# Editing a nanobody against a cyanophage baseplate plug protein

The surface covered by this nanobody combined the target's N-terminal stretch with strand and loop segments from much later in its chain. The target was a cyanophage baseplate Pam3 plug gp18 domain-containing protein from Desulfosporosinus, possibly one domain of it. All structures and effects on binding were computed predictions, not measurements.

Target sequence: MKIIPLTSAPYQSLTTTIPVDGKNLKLKLGISYNSAANYWTMSITDPSTSNLILDNIPLLTGGYPAADLLGQFKYLGLGSATIVNVGNSVMDSPDSTNLGTDFLLAWGDTIG

Starting nanobody: EVQLVESGGGLVQAGGSLRLSCVASGITLGLKPMAWYRQPPGNERDWVATIGIKKILYADSVKGRFTVSRDNAKNTLYLQMNSLEPEDTATYYCWDLTNRIWGQGTLVTVSS

Predicted structure:
Amino acid sequence: MKIIPLTSAPYQSLTTTIPVDGKNLKLKLGISYNSAANYWTMSITDPSTSNLILDNIPLLTGGYPAADLLGQFKYLGLGSATIVNVGNSVMDSPDSTNLGTDFLLAWGDTIG
Amino acid sequence: EVQLVESGGGLVQAGGSLRLSCVASGITLGLKPMAWYRQPPGNERDWVATIGIKKILYADSVKGRFTVSRDNAKNTLYLQMNSLEPEDTATYYCWDLTNRIWGQGTLVTVSS
Repeated sequence: MKIIPLTSAPYQSLTTTIPVDGKNLKLKLGISYNSAANYWTMSITDPSTSNLILDNIPLLTGGYPAADLLGQFKYLGLGSATIVNVGNSVMDSPDSTNLGTDFLLAWGDTIG
Repeated sequence: EVQLVESGGGLVQAGGSLRLSCVASGITLGLKPMAWYRQPPGNERDWVATIGIKKILYADSVKGRFTVSRDNAKNTLYLQMNSLEPEDTATYYCWDLTNRIWGQGTLVTVSS
């Protein structure tokens, strides 16, 4: 499992390598805040081809155990990702100020 | 001024133990998410562990061997490292997720 180093910048992009199911995936992540709807979204791009793999993944957490953001996309072999509340927030998702502090993006092996 | 100062690093033989400390000044650690990272020689900085308010998360490579804790009375974050391996050789940093402040680092060298 890896913590993806995000900030609360309303538009951010990073390329990172994530250990998933015994292999290393290199992915380009786009992170955007929708201020009208008050939630964060993520896109996943293959950095070697620039092909968009997934778009508009809402960065929401569920109850315990945390909901897998990629659960309906297991056939893509991207592993599992979750938003983890490590702070004091009573909200189930990050607001415009606390992505990367109270709420962390965790990514790892496929669950389930 | 917010400062984080790591200490407790050194040379240790494989199978040994060390306890690292991160003393904070200018902030109170008690109710903040804090993290440990490490940077092996010639490599990028890797996440080790995060201690949140109610959750503690570990990288798979250290789970069961490392324990993060804090002492609010001493305003200090700890990393107990057991069963050390040569692959644990790195400069270890504490990280304040809220203020986005790194410590200066403390070097741990694990010899075989």

Residues are numbered sequentially along each chain, not by an antibody scheme. Each trial was compared with the baseline, the best design up to then.

Trial 1. Arg100Leu replaced a CDR3 arginine that rested against target Thr7. Grafting it onto the baseline was predicted to loosen the grip greatly. No reliable binding pose emerged, leaving the cause uncertain, though a branched, greasy side chain may have suited this polar spot poorly.

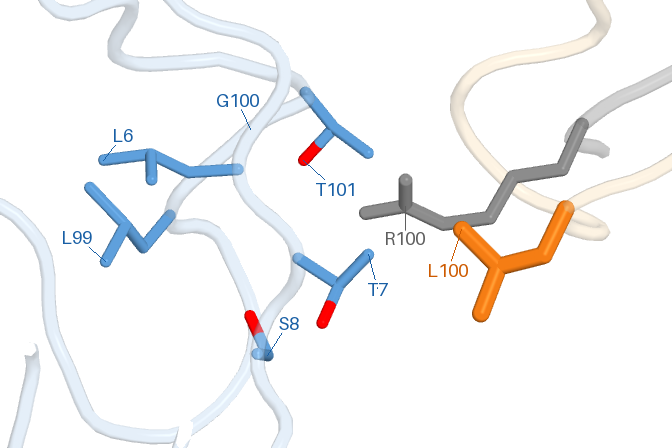
Arg100Leu near target Leu6, Thr7 and Ser8, with the old side chain gray, the new one orange and target residues blue. In every panel, a dashed line is a polar contact in that particular model; some don't hold up in repeat predictions, and the text doesn't count them.

Trial 2. Leu97Pro changed a CDR3 leucine that lay against target Leu104. Predicted affinity increased, and the edit was kept. Pro97 and binder Pro33 now touched target Thr101, while framework Tyr37 gained contact with target Pro5 and a hydrogen bond to the target's Ile3 backbone. Binder Asp60 also no longer sat near the like-charged target Asp109. The compact, rigid proline may have let the whole face settle better.

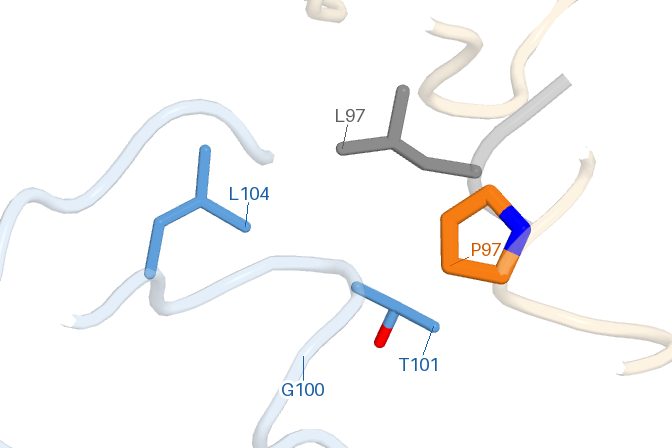
Leu97Pro with target Gly100, Thr101 and Leu104.

Trial 3. Thr98Leu altered a CDR3 threonine that only grazed target Thr101. The model estimated that it sharply diminished binding. The variant could not be placed with confidence, and so faint an original contact did not explain the loss.

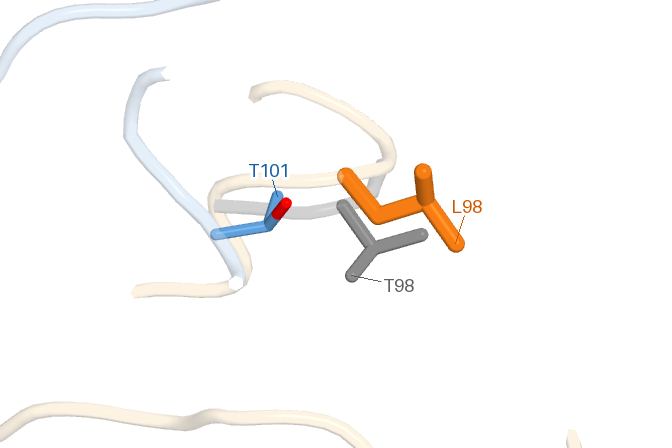
Thr98Leu beside target Thr101.

Trial 4. Gly52Asp added a side chain where CDR2 just brushed target Val86. The modelled grip loosened greatly, and no dependable pose was found. Aspartate may have crowded a charge against the valine, or disturbed a backbone shape that needed glycine.

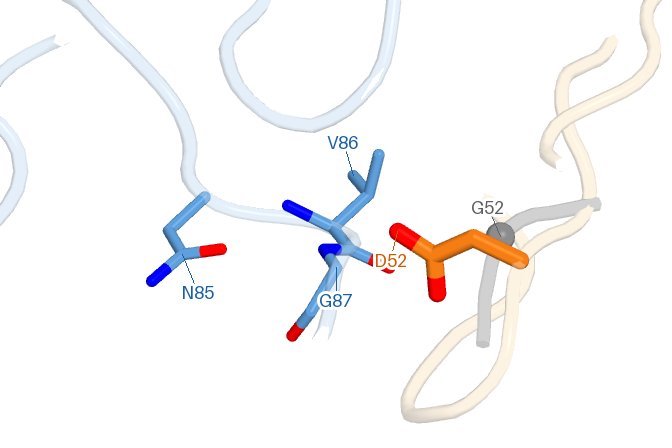
Gly52Asp, laid onto the earlier pose, with target Asn85, Val86 and Gly87.

Trial 5. Lys54Thr edited a CDR2 lysine that made a backbone-to-backbone hydrogen bond with target Val86 and lay against Gly87 and Asn88. Computed affinity rose, making this the baseline. Thr54 kept those contacts and added hydrogen bonds to the Val86 and Gly87 backbone. Binder Lys55 gained one to the backbone of target Asn85, although binder Ile53 left Asn88. A short hydroxyl side chain probably suited this loop's exposed peptide groups.

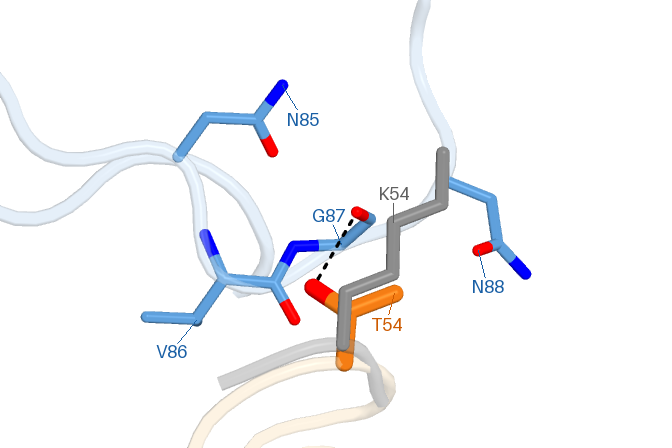
Lys54Thr with target Asn85, Val86, Gly87 and Asn88.

Trial 6. Ile53Pro changed the neighboring CDR2 residue, which also paired its backbone with target Val86 and touched Gly87. The model estimated a large loss of binding. Pro53 still touched Gly87, but the backbone bond vanished, as did contacts from binder Arg100 to target Ser8 and binder Trp102 to target Pro5. Proline lacks an amide hydrogen and restricts the backbone, either of which could have broken the pairing.

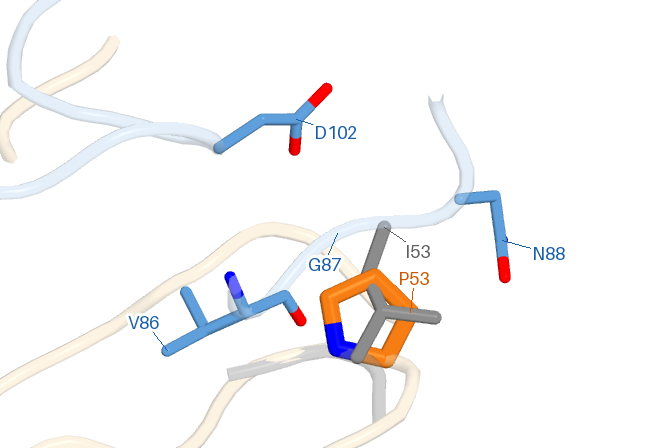
Ile53Pro with target Val86, Gly87 and Asn88.

Trial 7. Leu31Lys and Ile53Leu came together. In CDR1, Leu31 had no consistent target contact, while Ile53 bonded to the backbone of target Val86 and touched Gly87. Grafting on the pair improved the predicted grip, and both were kept. Lys31 stayed clear of the target, and Leu53 preserved the old contacts while reaching Asn88. A salt bridge between binder Asp46 and target Lys2 was lost. Better loop coverage may have helped, but neither edit could be credited alone.

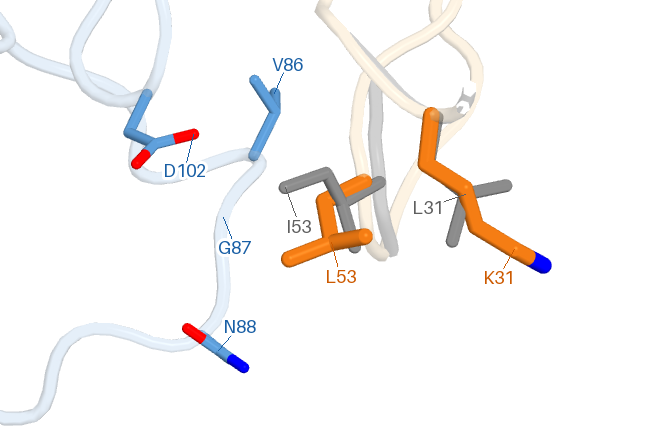
Ile53Leu and Leu31Lys, shown with target Val86, Gly87 and Asn88.

Trial 8. Leu57Arg replaced a CDR2 leucine resting on target Val86. Predicted affinity fell steeply, with no trustworthy pose. A long, charged side chain was probably a poor substitute for a hydrophobic contact with valine.

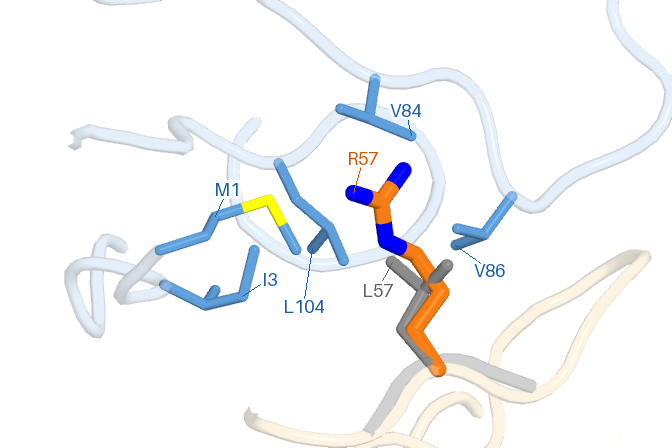
Leu57Arg, laid onto the earlier pose, with target Ile3, Val84, Val86 and Leu104.

Trial 9. Arg100Gly removed the CDR3 side chain that by then touched target Thr7 and Ala9. The model estimated that this boosted binding, and it was carried forward. The new glycine only skimmed Thr7, so added contact was not the explanation. Less bulk or a freer backbone may have helped CDR3 fit.

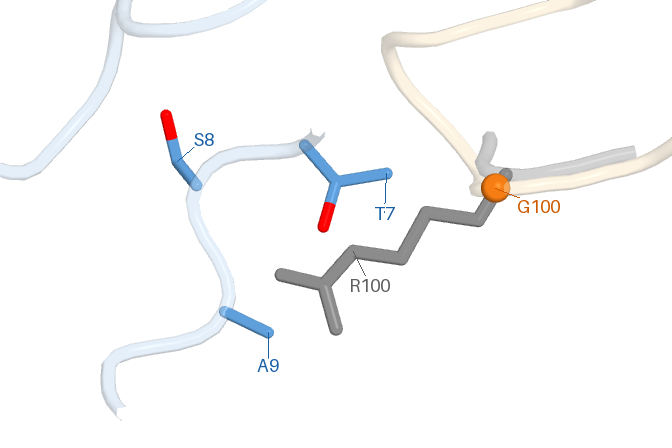
Arg100Gly with target Thr7, Ser8 and Ala9.

Trial 10. Thr50Tyr enlarged a CDR2 residue that sat against target Leu104. The predicted grip became much looser. Tyr50 kept that contact, reached target Val86 and hydrogen-bonded to the target's Thr101 backbone, but binder Leu53 and Thr54 both lost their backbone pairing with Val86. The ring seemed to prop CDR2 away from its partner loop.

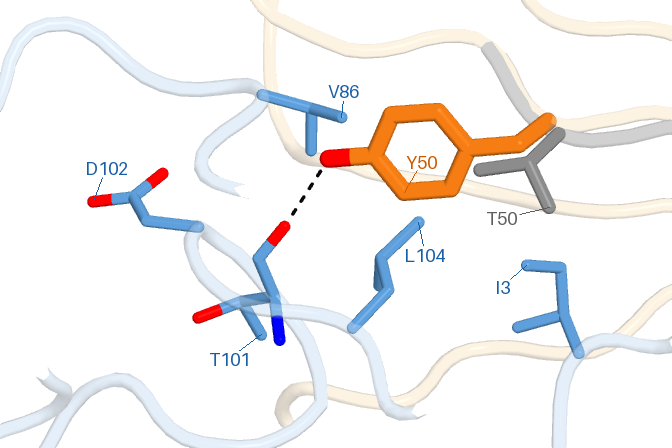
Thr50Tyr with target Val86, Thr101 and Leu104.

Trial 11. Pro97Ile replaced the CDR3 proline nestled against target Gly100 and Thr101. Computed affinity dropped sharply, and the model found no convincing pose. Since leucine had also fared worse than proline, the ring's shape or stiffness probably mattered more than hydrophobicity.

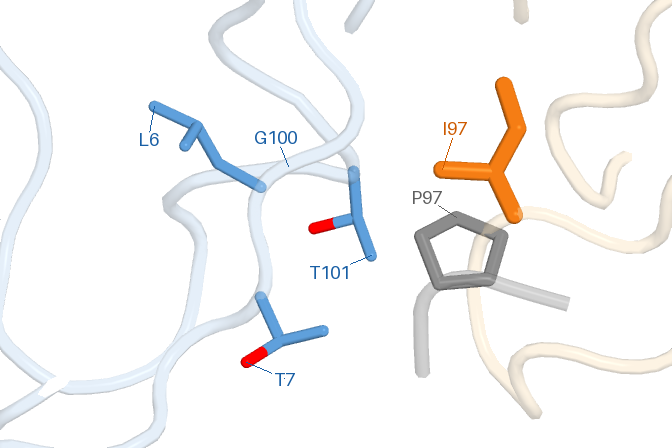
Pro97Ile with target Thr7, Gly100 and Thr101.

Trial 12. Pro33Tyr changed a CDR1 proline touching target Thr101. The model estimated that binding diminished. Yet Tyr33 touched target Val86, Gly87, Thr101 and Asp102, and hydrogen-bonded to the last. These contacts did not account for the decline, which may have reflected extra bulk or lost rigidity.

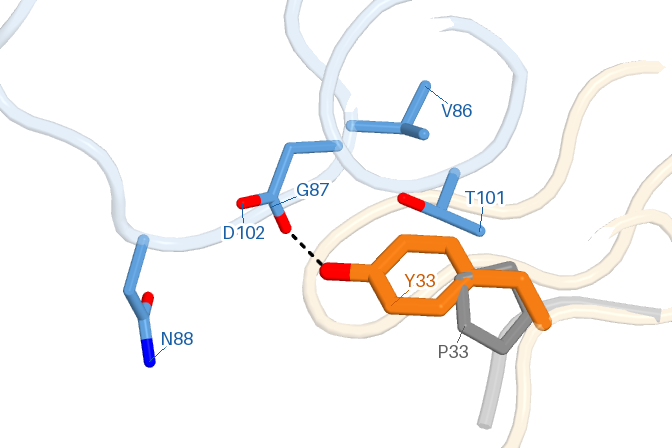
Pro33Tyr with target Val86, Gly87, Thr101 and Asp102.

Trial 13. Lys55Tyr edited a CDR2 lysine that hydrogen-bonded to the backbone of target Asn85 and leaned on Val86. Grafting it on greatly loosened the modelled grip. Tyr55 retained only the Val86 contact. Binder Leu53 lost its hold on target Val86 and Gly87, and binder Thr50 left target Leu104, suggesting that the stiff ring had dislodged CDR2.

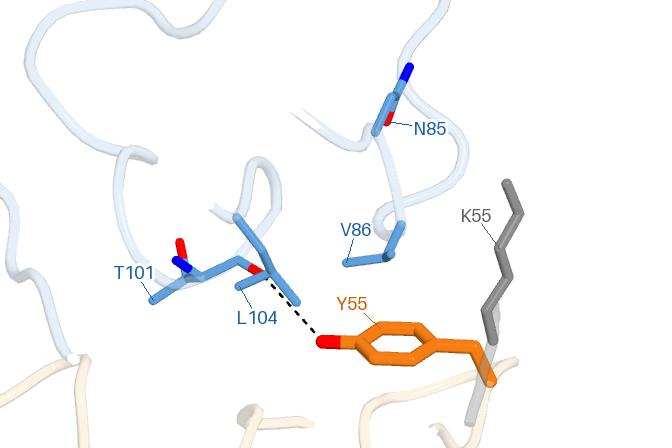
Lys55Tyr with target Asn85, Val86 and Leu104.

Trial 14. Leu53Tyr was combined with Pro97Ile. Leu53 paired with the backbone of target Val86 and covered Gly87 and Asn88, while Pro97 touched target Gly100 and Thr101. Predicted affinity decreased greatly. Tyr53 kept its position's contacts and added a hydrogen bond to Asn88, but Ile97 touched only Thr101. The pose shifted, and binder Tyr37 lost target Ile3 and Pro5. Pro97Ile alone had caused a large predicted loss, so the tyrosine's own effect remained unknown.

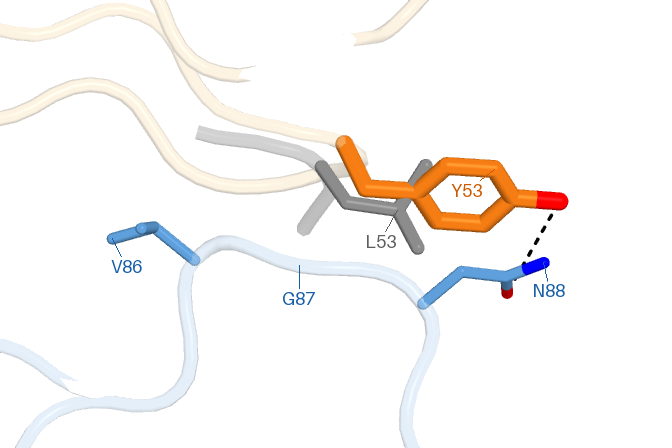
Leu53Tyr with target Val86, Gly87 and Asn88, the old binder laid onto the new pose.

Trial 15. Gly100Leu restored a side chain where CDR3 lightly brushed target Thr7. The model estimated much weaker binding. Leu100 rested on Thr7, but binder Trp95 lost target Pro5 and Thr7, and binder Pro97 lost target Gly100. Binder Asp60 gained a hydrogen bond to the backbone of target Met1. Leucine apparently displaced its neighbors, consistent with trial 1.

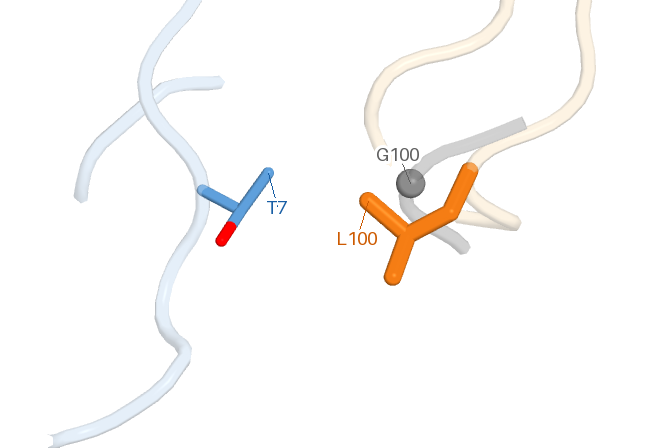
Gly100Leu beside target Thr7.

Trial 16. Pro33Leu again replaced the CDR1 proline on target Thr101. The predicted grip loosened greatly. Leu33 touched target Thr101 and Leu104, but binder Thr50 lost Leu104, Leu53 lost its backbone bond to target Val86, and Thr54 left target Gly87. As with tyrosine, a larger, less constrained residue seemed to fit poorly.

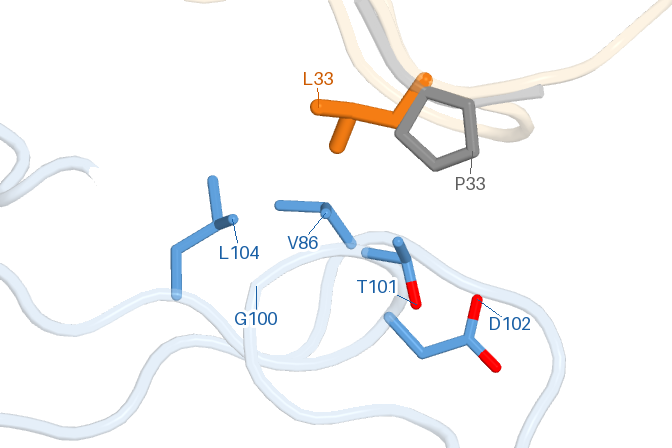
Pro33Leu with target Val86, Thr101 and Leu104.

The best design came from trial 9 and carried Leu31Lys, Ile53Leu, Lys54Thr, Leu97Pro and Arg100Gly. It was predicted to bind far better than the start, with a confidently modelled interface.

Final nanobody: EVQLVESGGGLVQAGGSLRLSCVASGITLGKKPMAWYRQPPGNERDWVATIGLTKILYADSVKGRFTVSRDNAKNTLYLQMNSLEPEDTATYYCWDPTNGIWGQGTLVTVSS

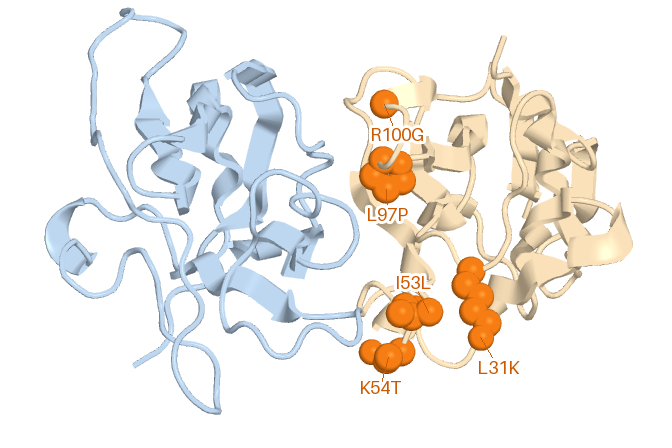
The final complex, with the target pale blue, the binder pale orange and changed side chains as orange spheres.

The predictions favored a binder whose CDR2 followed the target backbone from Asn85 to Asn88. That meant leucine at 53 (tested alongside Lys31), a short hydrogen-bonding threonine at 54, lysine at 55 and hydrophobic leucine at 57, with small residues at 50 and 52. Compact prolines at binder 33 and 97 suited target Thr101, and glycine at binder 100 did best beside target Thr7.

The binder's Tyr37, Trp47, Trp95 and Trp102 laid aromatic side chains along the target between Met1 and Thr7, and its Glu44 hydrogen-bonded to target Thr17, though none of these was varied. The predictions argued against proline at binder 53, charge at 52 or 57, leucine at 98 or 100, and bulky replacements at 33, 50, 55 or 97. Above all, they disfavored extra contacts bought at the cost of the backbone pairing with target Val86.